# Editing a nanobody against a Spirosoma lipoprotein

The target is a lipoprotein from Spirosoma, possibly just one domain of it.

Target sequence: MKWLFFFLLLGSCRQEQAIPNQCGVNNPLTELPWLQKLASNKDLGVSIVQGTYQNQTVYAVYSCGRCFAGPYVSVYRCDGSSICSGLVVDKSSAGCTEIARNLSDKQTLLNE

Starting nanobody, numbered sequentially along the chain: QVQLQESGGGLVQAGGSLTLSCAVSGLTFSLVIMGWFRQAPGKEREFVAAIERILGNTYYTDSVKGRFTISRDNAKNTVFLQMNSLKPEDTAVYYCAAARDIIYDKIPSAERYDYWGQGTQVTVSS

Structure prediction before any mutation:
Amino acid sequence: MKWLFFFLLLGSCRQEQAIPNQCGVNNPLTELPWLQKLASNKDLGVSIVQGTYQNQTVYAVYSCGRCFAGPYVSVYRCDGSSICSGLVVDKSSAGCTEIARNLSDKQTLLNE
Amino acid sequence: QVQLQESGGGLVQAGGSLTLSCAVSGLTFSLVIMGWFRQAPGKEREFVAAIERILGNTYYTDSVKGRFTISRDNAKNTVFLQMNSLKPEDTAVYYCAAARDIIYDKIPSAERYDYWGQGTQVTVSS
């Protein structure tokens, strides 16, 4: 009786919804059409990080068309509108690289 | 270094069309946004249009929306501005501009652009 009640309390956690997502989708790589196009483009070779910026879900998309020159980063909202773009550098006081590095709740969705 | 060269300016009657081109040379892989500004005699330089590199989102000042279209050809390192339904108030020197880093609310801000062309004159007669 005691163990059944304790097990039911432990089982109520919905940890299987691991990706907090305010875009209203379960899998953004297949359900956000603009993001799906970037993720499937093998010529771009993108990496995609989901995070939070100003209380909104955003996507930092890293594209390394020529990796020796360093990747580009763009940060997008759920609807694909841009927040910023920049060439990735070690440290930037106000650039897009700083915004992308400092996203909260970061989860890597794609790493190519 | 990056160099920008505009072409395609000229004289056109109101209601006409022109296509501006901006050829980009040098370290073109470093550019994440490219766009167009214009300056009429006695006025401040103003933002016209821009296009970002990865997703290709475009931005327009309100007075040109629906009439102007920015596009790019990455293989040729060229940015285009198709200008339709031209009006006398579109008369200006048009400048191509590019940046290595940009934040969205600063896209209209000329001081955030690192590289500039020499400009091409567009004159729209009535």

All structures and changes in binding described here are computed predictions, not measurements.

## I102R

Where does the I102R variant stand relative to the working design, initially the starting nanobody? Far behind in predicted binding, so the edit is dropped. In the binder's CDR3 loop, Ile102 forms a backbone-to-backbone hydrogen bond with target Ser85. Arginine keeps that bond, so the contacts leave the loss unexplained.

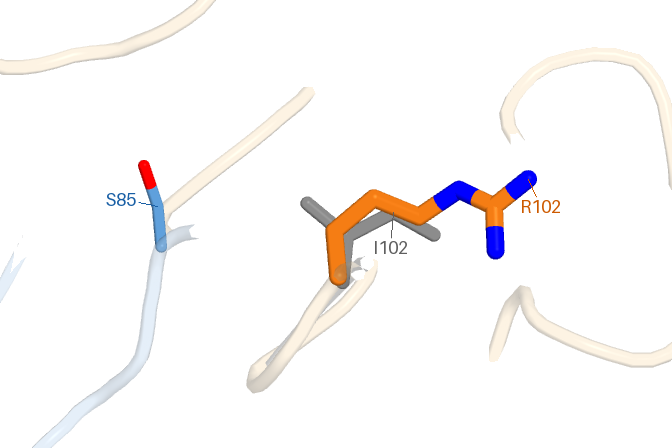
I102R beside target Ser85, with the old side chain gray, the new one orange and target residues blue. Only one of the repeated predictions is pictured each time, with dashes for its possible hydrogen bonds; some don't hold up in repeat predictions, and the text doesn't count them.

## L55I and I102P

Are L55I and I102P likely to harm binding? Yes, severely, and both are discarded. Leu55 in CDR2 rested against target Trp34, Leu38, Tyr76 and Gly80, but the variant has no reliable bound arrangement. Proline lacks a backbone NH and could disrupt the pairing with target Ser85, though either edit may be responsible.

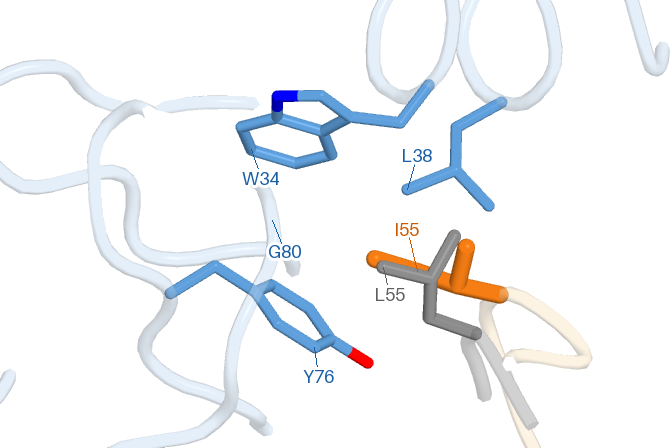
L55I with target Trp34, Leu38, Tyr76 and Gly80.

## F29Y and D101S

Do F29Y and D101S hurt or help? They hurt predicted binding and are left out. In CDR1, Tyr29 preserves the phenylalanine's contacts with target Ala69 and Tyr72. In CDR3, Asp101 lay against target Gly86 and Gly95 and hydrogen-bonded to the Cys96 backbone, whereas serine bonds to the Ser85 backbone. Binder Ile103 also leaves target Ile99. This casts suspicion on D101S without isolating it.

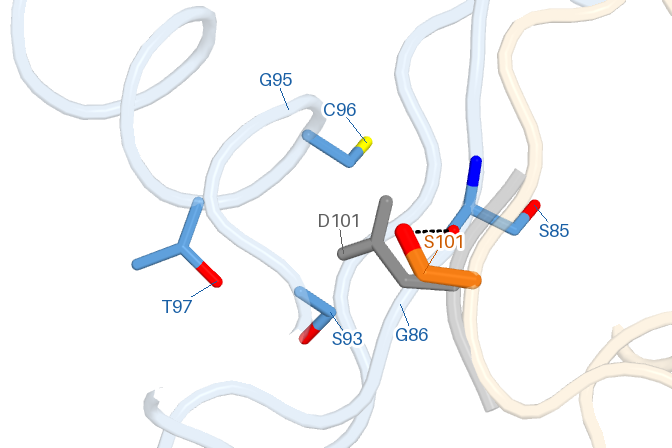
D101S amid target Ser85, Gly86, Gly95 and Cys96.

## R100F and I102W

What is the likely effect of R100F with I102W? A large predicted loss, so neither stays. Both CDR3 positions bonded through their backbones, to target Leu87 and Ser85 respectively. Two bulky rings might disturb that pairing, but the modelled complex is too uncertain to tell.

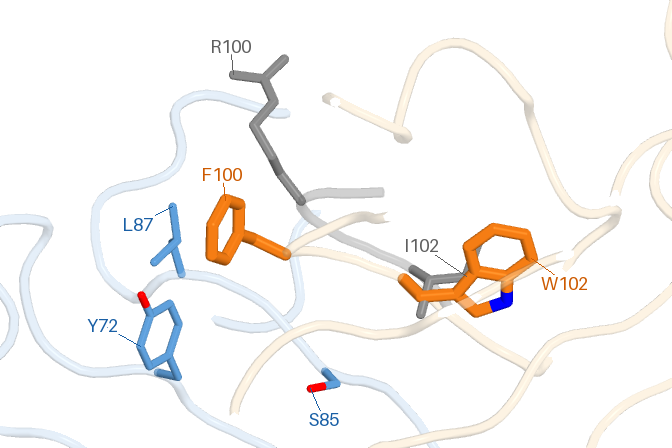
R100F and I102W near target Tyr72, Ser85 and Leu87.

## I54L and Y104F

With I54L and Y104F, is binding tightened or loosened? Tightened, by the look of the prediction, and both join the working design. Ile54 in CDR2 touched target Leu38, Tyr72 and Ser74, while leucine meets Leu38, Leu44, Val61 and Tyr76. Branching farther from the backbone may let it reach this hydrophobic patch.

In CDR3, Phe104 retains the tyrosine's packing on target Ser82 and Ile83 and its backbone bond to Ile83, and adds Cys84. Binder Phe29 loses its backbone bond to target Tyr72. Better nonpolar packing plausibly explains the gain, but the credit cannot be divided.

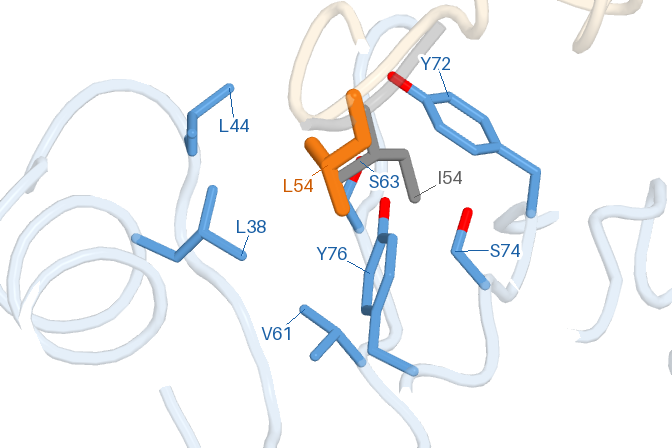
I54L among target Leu38, Leu44, Val61, Tyr72 and Tyr76.

## N57F

How does N57F compare with the working design? It is predicted to fall far behind and is rejected. Asn57 in CDR2 hydrogen-bonded to target Ser82 and the Gly80 backbone. A phenyl ring can make neither bond, which may be why no convincing complex emerges.

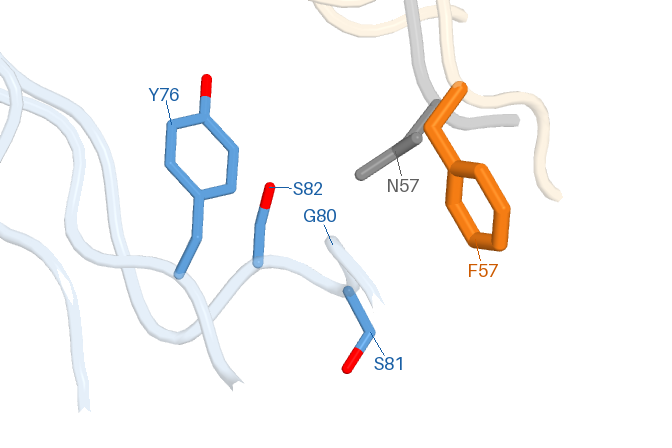
N57F by target Gly80, Ser81 and Ser82.

## N57Q

Is the gentler N57Q likely to be harmful? Yes, predicted binding drops, and asparagine stays. Glutamine still bonds to target Gly80 but misses Ser82, as does binder Tyr59, although binder Phe29 regains its bond to target Tyr72. The extra methylene probably leaves the amide poorly placed to bridge both loop residues.

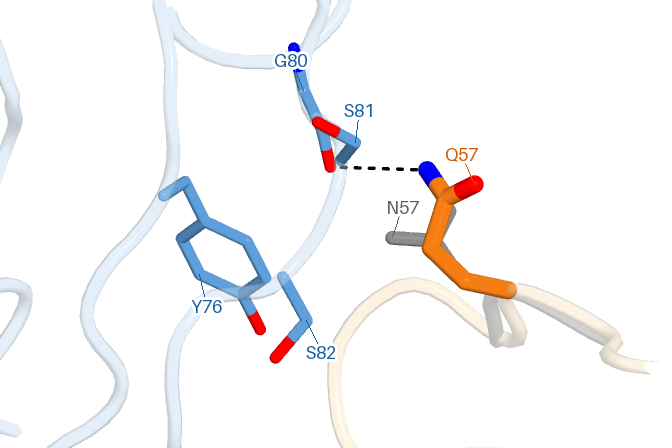
N57Q by target Gly80, Ser81 and Ser82.

## L54Y

Does L54Y hurt or help? It hurts badly in the prediction, so leucine remains. Tyrosine keeps target Leu44, touches Tyr72 and hydrogen-bonds to Ser63, but abandons Leu38, Val61 and Tyr76. Binder Arg53 also loses its bond to target Tyr72. The ring seems too large for the patch, and the new polar contact appears poor compensation.

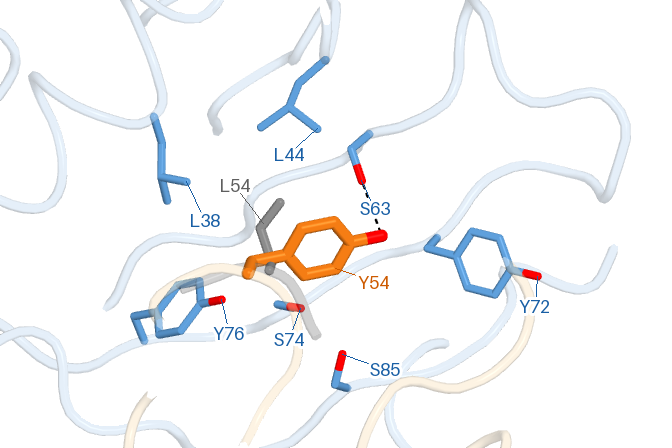
L54Y with target Leu38, Leu44, Ser63, Tyr72 and Tyr76.

## R53G

What is R53G likely to do? Weaken predicted binding sharply, and it is set aside. Arg53 in CDR2 both lay against target Tyr72 and hydrogen-bonded to it. Glycine makes no lasting contact, and binder Phe29 and Val32 lose their packing too, suggesting that arginine helps seat CDR1.

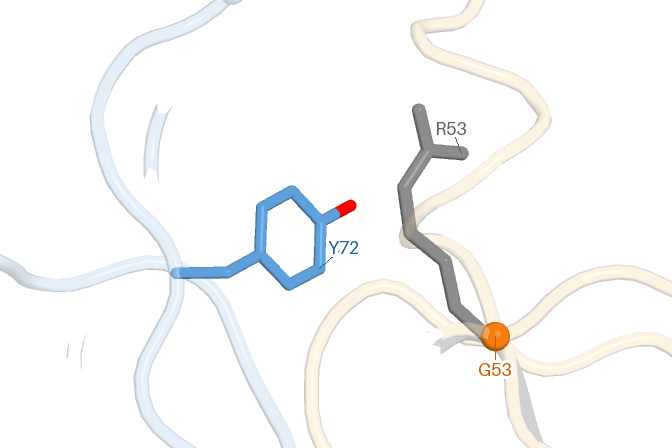
R53G opposite target Tyr72.

## S30K and E52M

Do S30K and E52M tighten or loosen binding? They are predicted to loosen it greatly, and neither is kept. Ser30 in CDR1 only grazed target Leu87, while Glu52 in CDR2 packed against target Tyr76 and hydrogen-bonded to it. Methionine is a poor partner for that hydroxyl, but with no dependable model of the complex, lysine cannot be cleared.

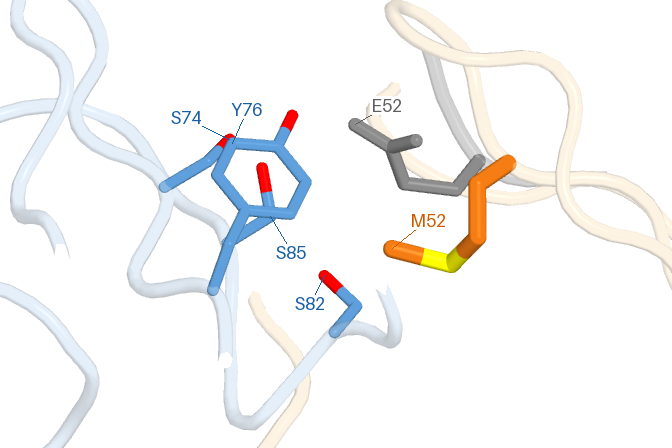
E52M near target Ser74, Tyr76, Ser82 and Ser85.

## F29V

Where does F29V stand against the working design? Far behind, as computed, so phenylalanine stays. The smaller valine loses touch with target Ala69, and the interface shifts. Binder Val32 leaves target Ser85 and Gly86, binder Arg53 swaps target Tyr72 for Ser63, and binder Asp105 gains a salt bridge to target Arg77. The ring may help hold the loops in place.

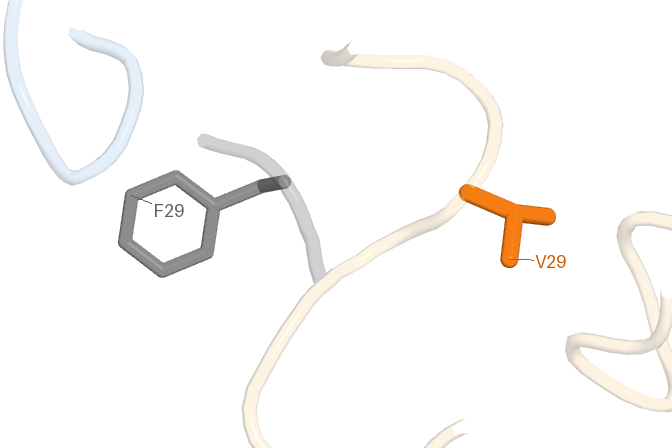
F29V, with the old binder laid onto the new pose and no target residue close enough to draw.

## L55I and D101R

Is pairing L55I with D101R likely to do harm? Yes, a great deal is predicted, and the pair is dropped. Ile55 keeps target Leu38 and Tyr76 but loses Trp34. Arg101 trades target Gly86, Gly95 and Cys96 for a salt bridge with Asp90. Either change could be costly, and the new charge pair does not rescue the variant.

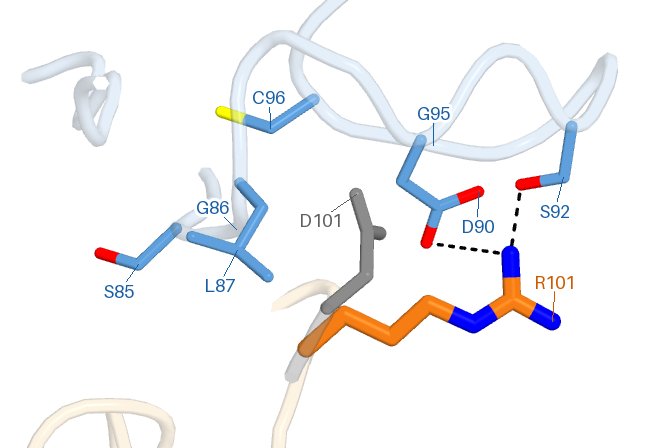
D101R with target Gly86, Asp90, Gly95 and Cys96.

## N57S and I102L

Would N57S with I102L hurt or help? The pair hurts modelled binding and is not adopted. Leu102 preserves the backbone bond to target Ser85. Ser57 holds target Gly80 but, like binder Tyr59, loses Ser82. This echoes N57Q and suggests serine is too short to bridge the loop, though leucine may contribute.

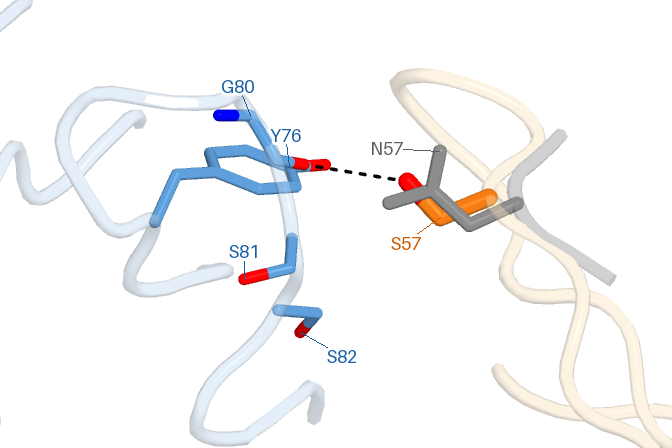
N57S by target Gly80, Ser81 and Ser82.

## Y59H

What effect should Y59H have? Likely no real change in predicted binding, so the working design stands. Tyr59 in CDR2 hydrogen-bonded to target Ser82, and histidine makes no stable contact. That bond seems dispensable, so the weaker position 57 variants more likely miss asparagine's own bond to Ser82.

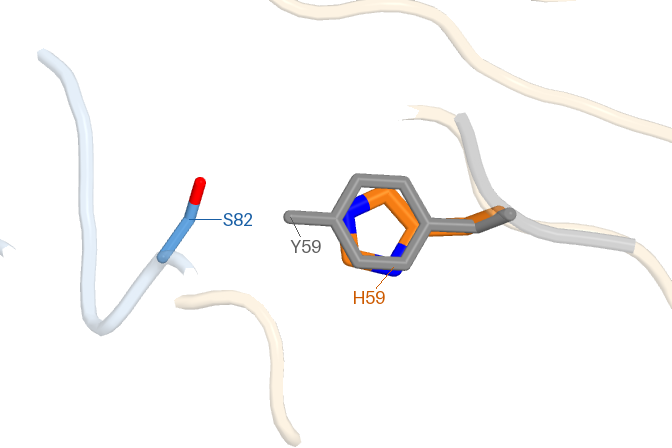
Y59H opposite target Ser82.

## R53F

Does R53F make binding tighter or looser? Looser, the prediction says, and arginine is retained. Phenylalanine might have stacked on target Tyr72, yet it finds no consistent contact, and binder Phe29 leaves target Ala69. Together with R53G, this suggests the site needs arginine's reach and hydrogen bonding.

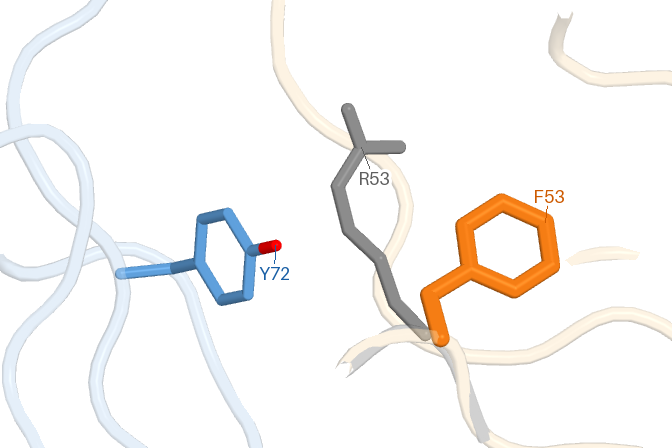
R53F opposite target Tyr72.

## N57S and I103F

Where do N57S and I103F leave the binder? Far behind the working design in predicted binding, so both go. Ser57 now loses target Gly80 as well as Ser82. In CDR3, Phe103 keeps the isoleucine's contacts with target Cys84 and Ile99 and adds Gly95, which binder Asp101 gives up. The ring may crowd its neighbor, but its effect is entangled with the serine's.

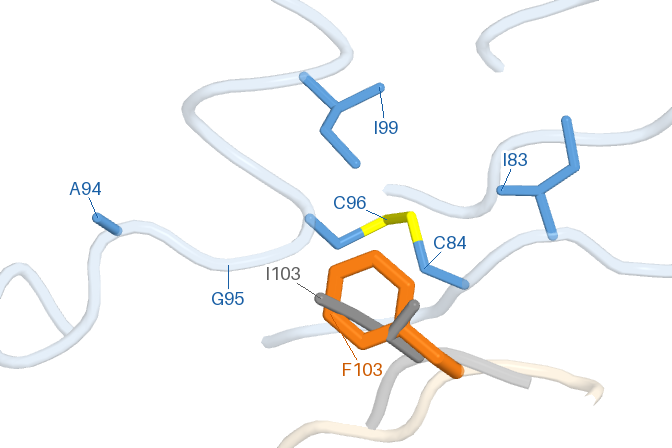
I103F among target Cys84, Gly95, Cys96 and Ile99.

## S109E

Is S109E likely to be harmful? No, it is predicted to be beneficial and enters the working design. Neither serine nor glutamate at this CDR3 position holds a contact with the target, though binder Phe104 gains packing on target Ser85. An indirect effect on loop shape is possible, but the contacts do not establish a cause.

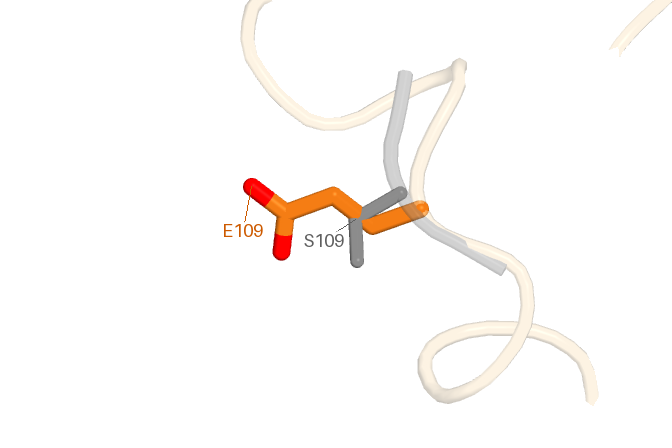
S109E, with no target residue near enough to draw.

## I103D and K106E

Do I103D and K106E hurt or help? They hurt heavily in the prediction and are discarded. Ile103 nestled against target Gly95 and Ile99, whereas aspartate only brushes Ile83, Cys84 and Ile99. Binder Phe104 also loses target Cys84 and Ser85. Position 106 stays out of steady contact either way. Placing a charge against a hydrophobic surface is the likelier problem, though the charge reversal could matter too.

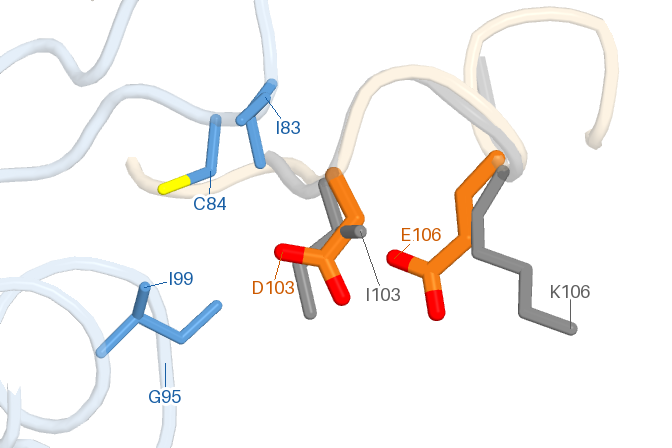
I103D and K106E, with target Ile83, Cys84, Gly95 and Ile99.

## What this target wants from a binder

The best design carries I54L, Y104F and S109E. It has a confidently modelled interface and is predicted to bind far better than the start.

Final sequence: QVQLQESGGGLVQAGGSLTLSCAVSGLTFSLVIMGWFRQAPGKEREFVAAIERLLGNTYYTDSVKGRFTISRDNAKNTVFLQMNSLKPEDTAVYYCAAARDIIFDKIPEAERYDYWGQGTQVTVSS

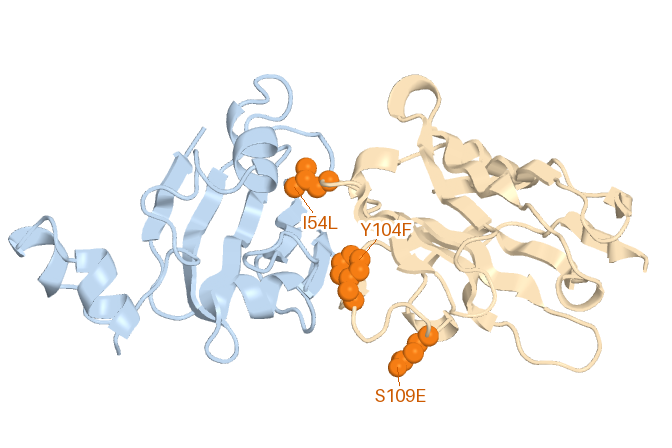
The final complex, with the target pale blue, the binder pale orange and the changed side chains as orange spheres.

In CDR2, the predictions favor leucines at 54 and 55 to cover the hydrophobic patch around target Trp34, Leu38, Leu44 and Val61. Well-placed polar side chains flank them: Glu52 for target Tyr76, Arg53 for Tyr72, and Asn57 for Gly80 and Ser82. Position 59 tolerates histidine, while CDR1 appears to need a large ring at 29.

In CDR3, they favor backbone pairing from binder residues 100, 102 and 104 to the target strand at Leu87, Ser85 and Ile83. The best design has Asp101 bonding to the target Cys96 backbone, hydrophobic Ile103 and Phe104 packing alongside, and Glu109 away from direct contact. Several of these preferences rest only on paired edits.

The predictions argue against rings at 53, 54 and 57, against shrinking 29 or 53, and against arginine at 102. They also discourage giving up existing packing for a single new hydrogen bond or salt bridge.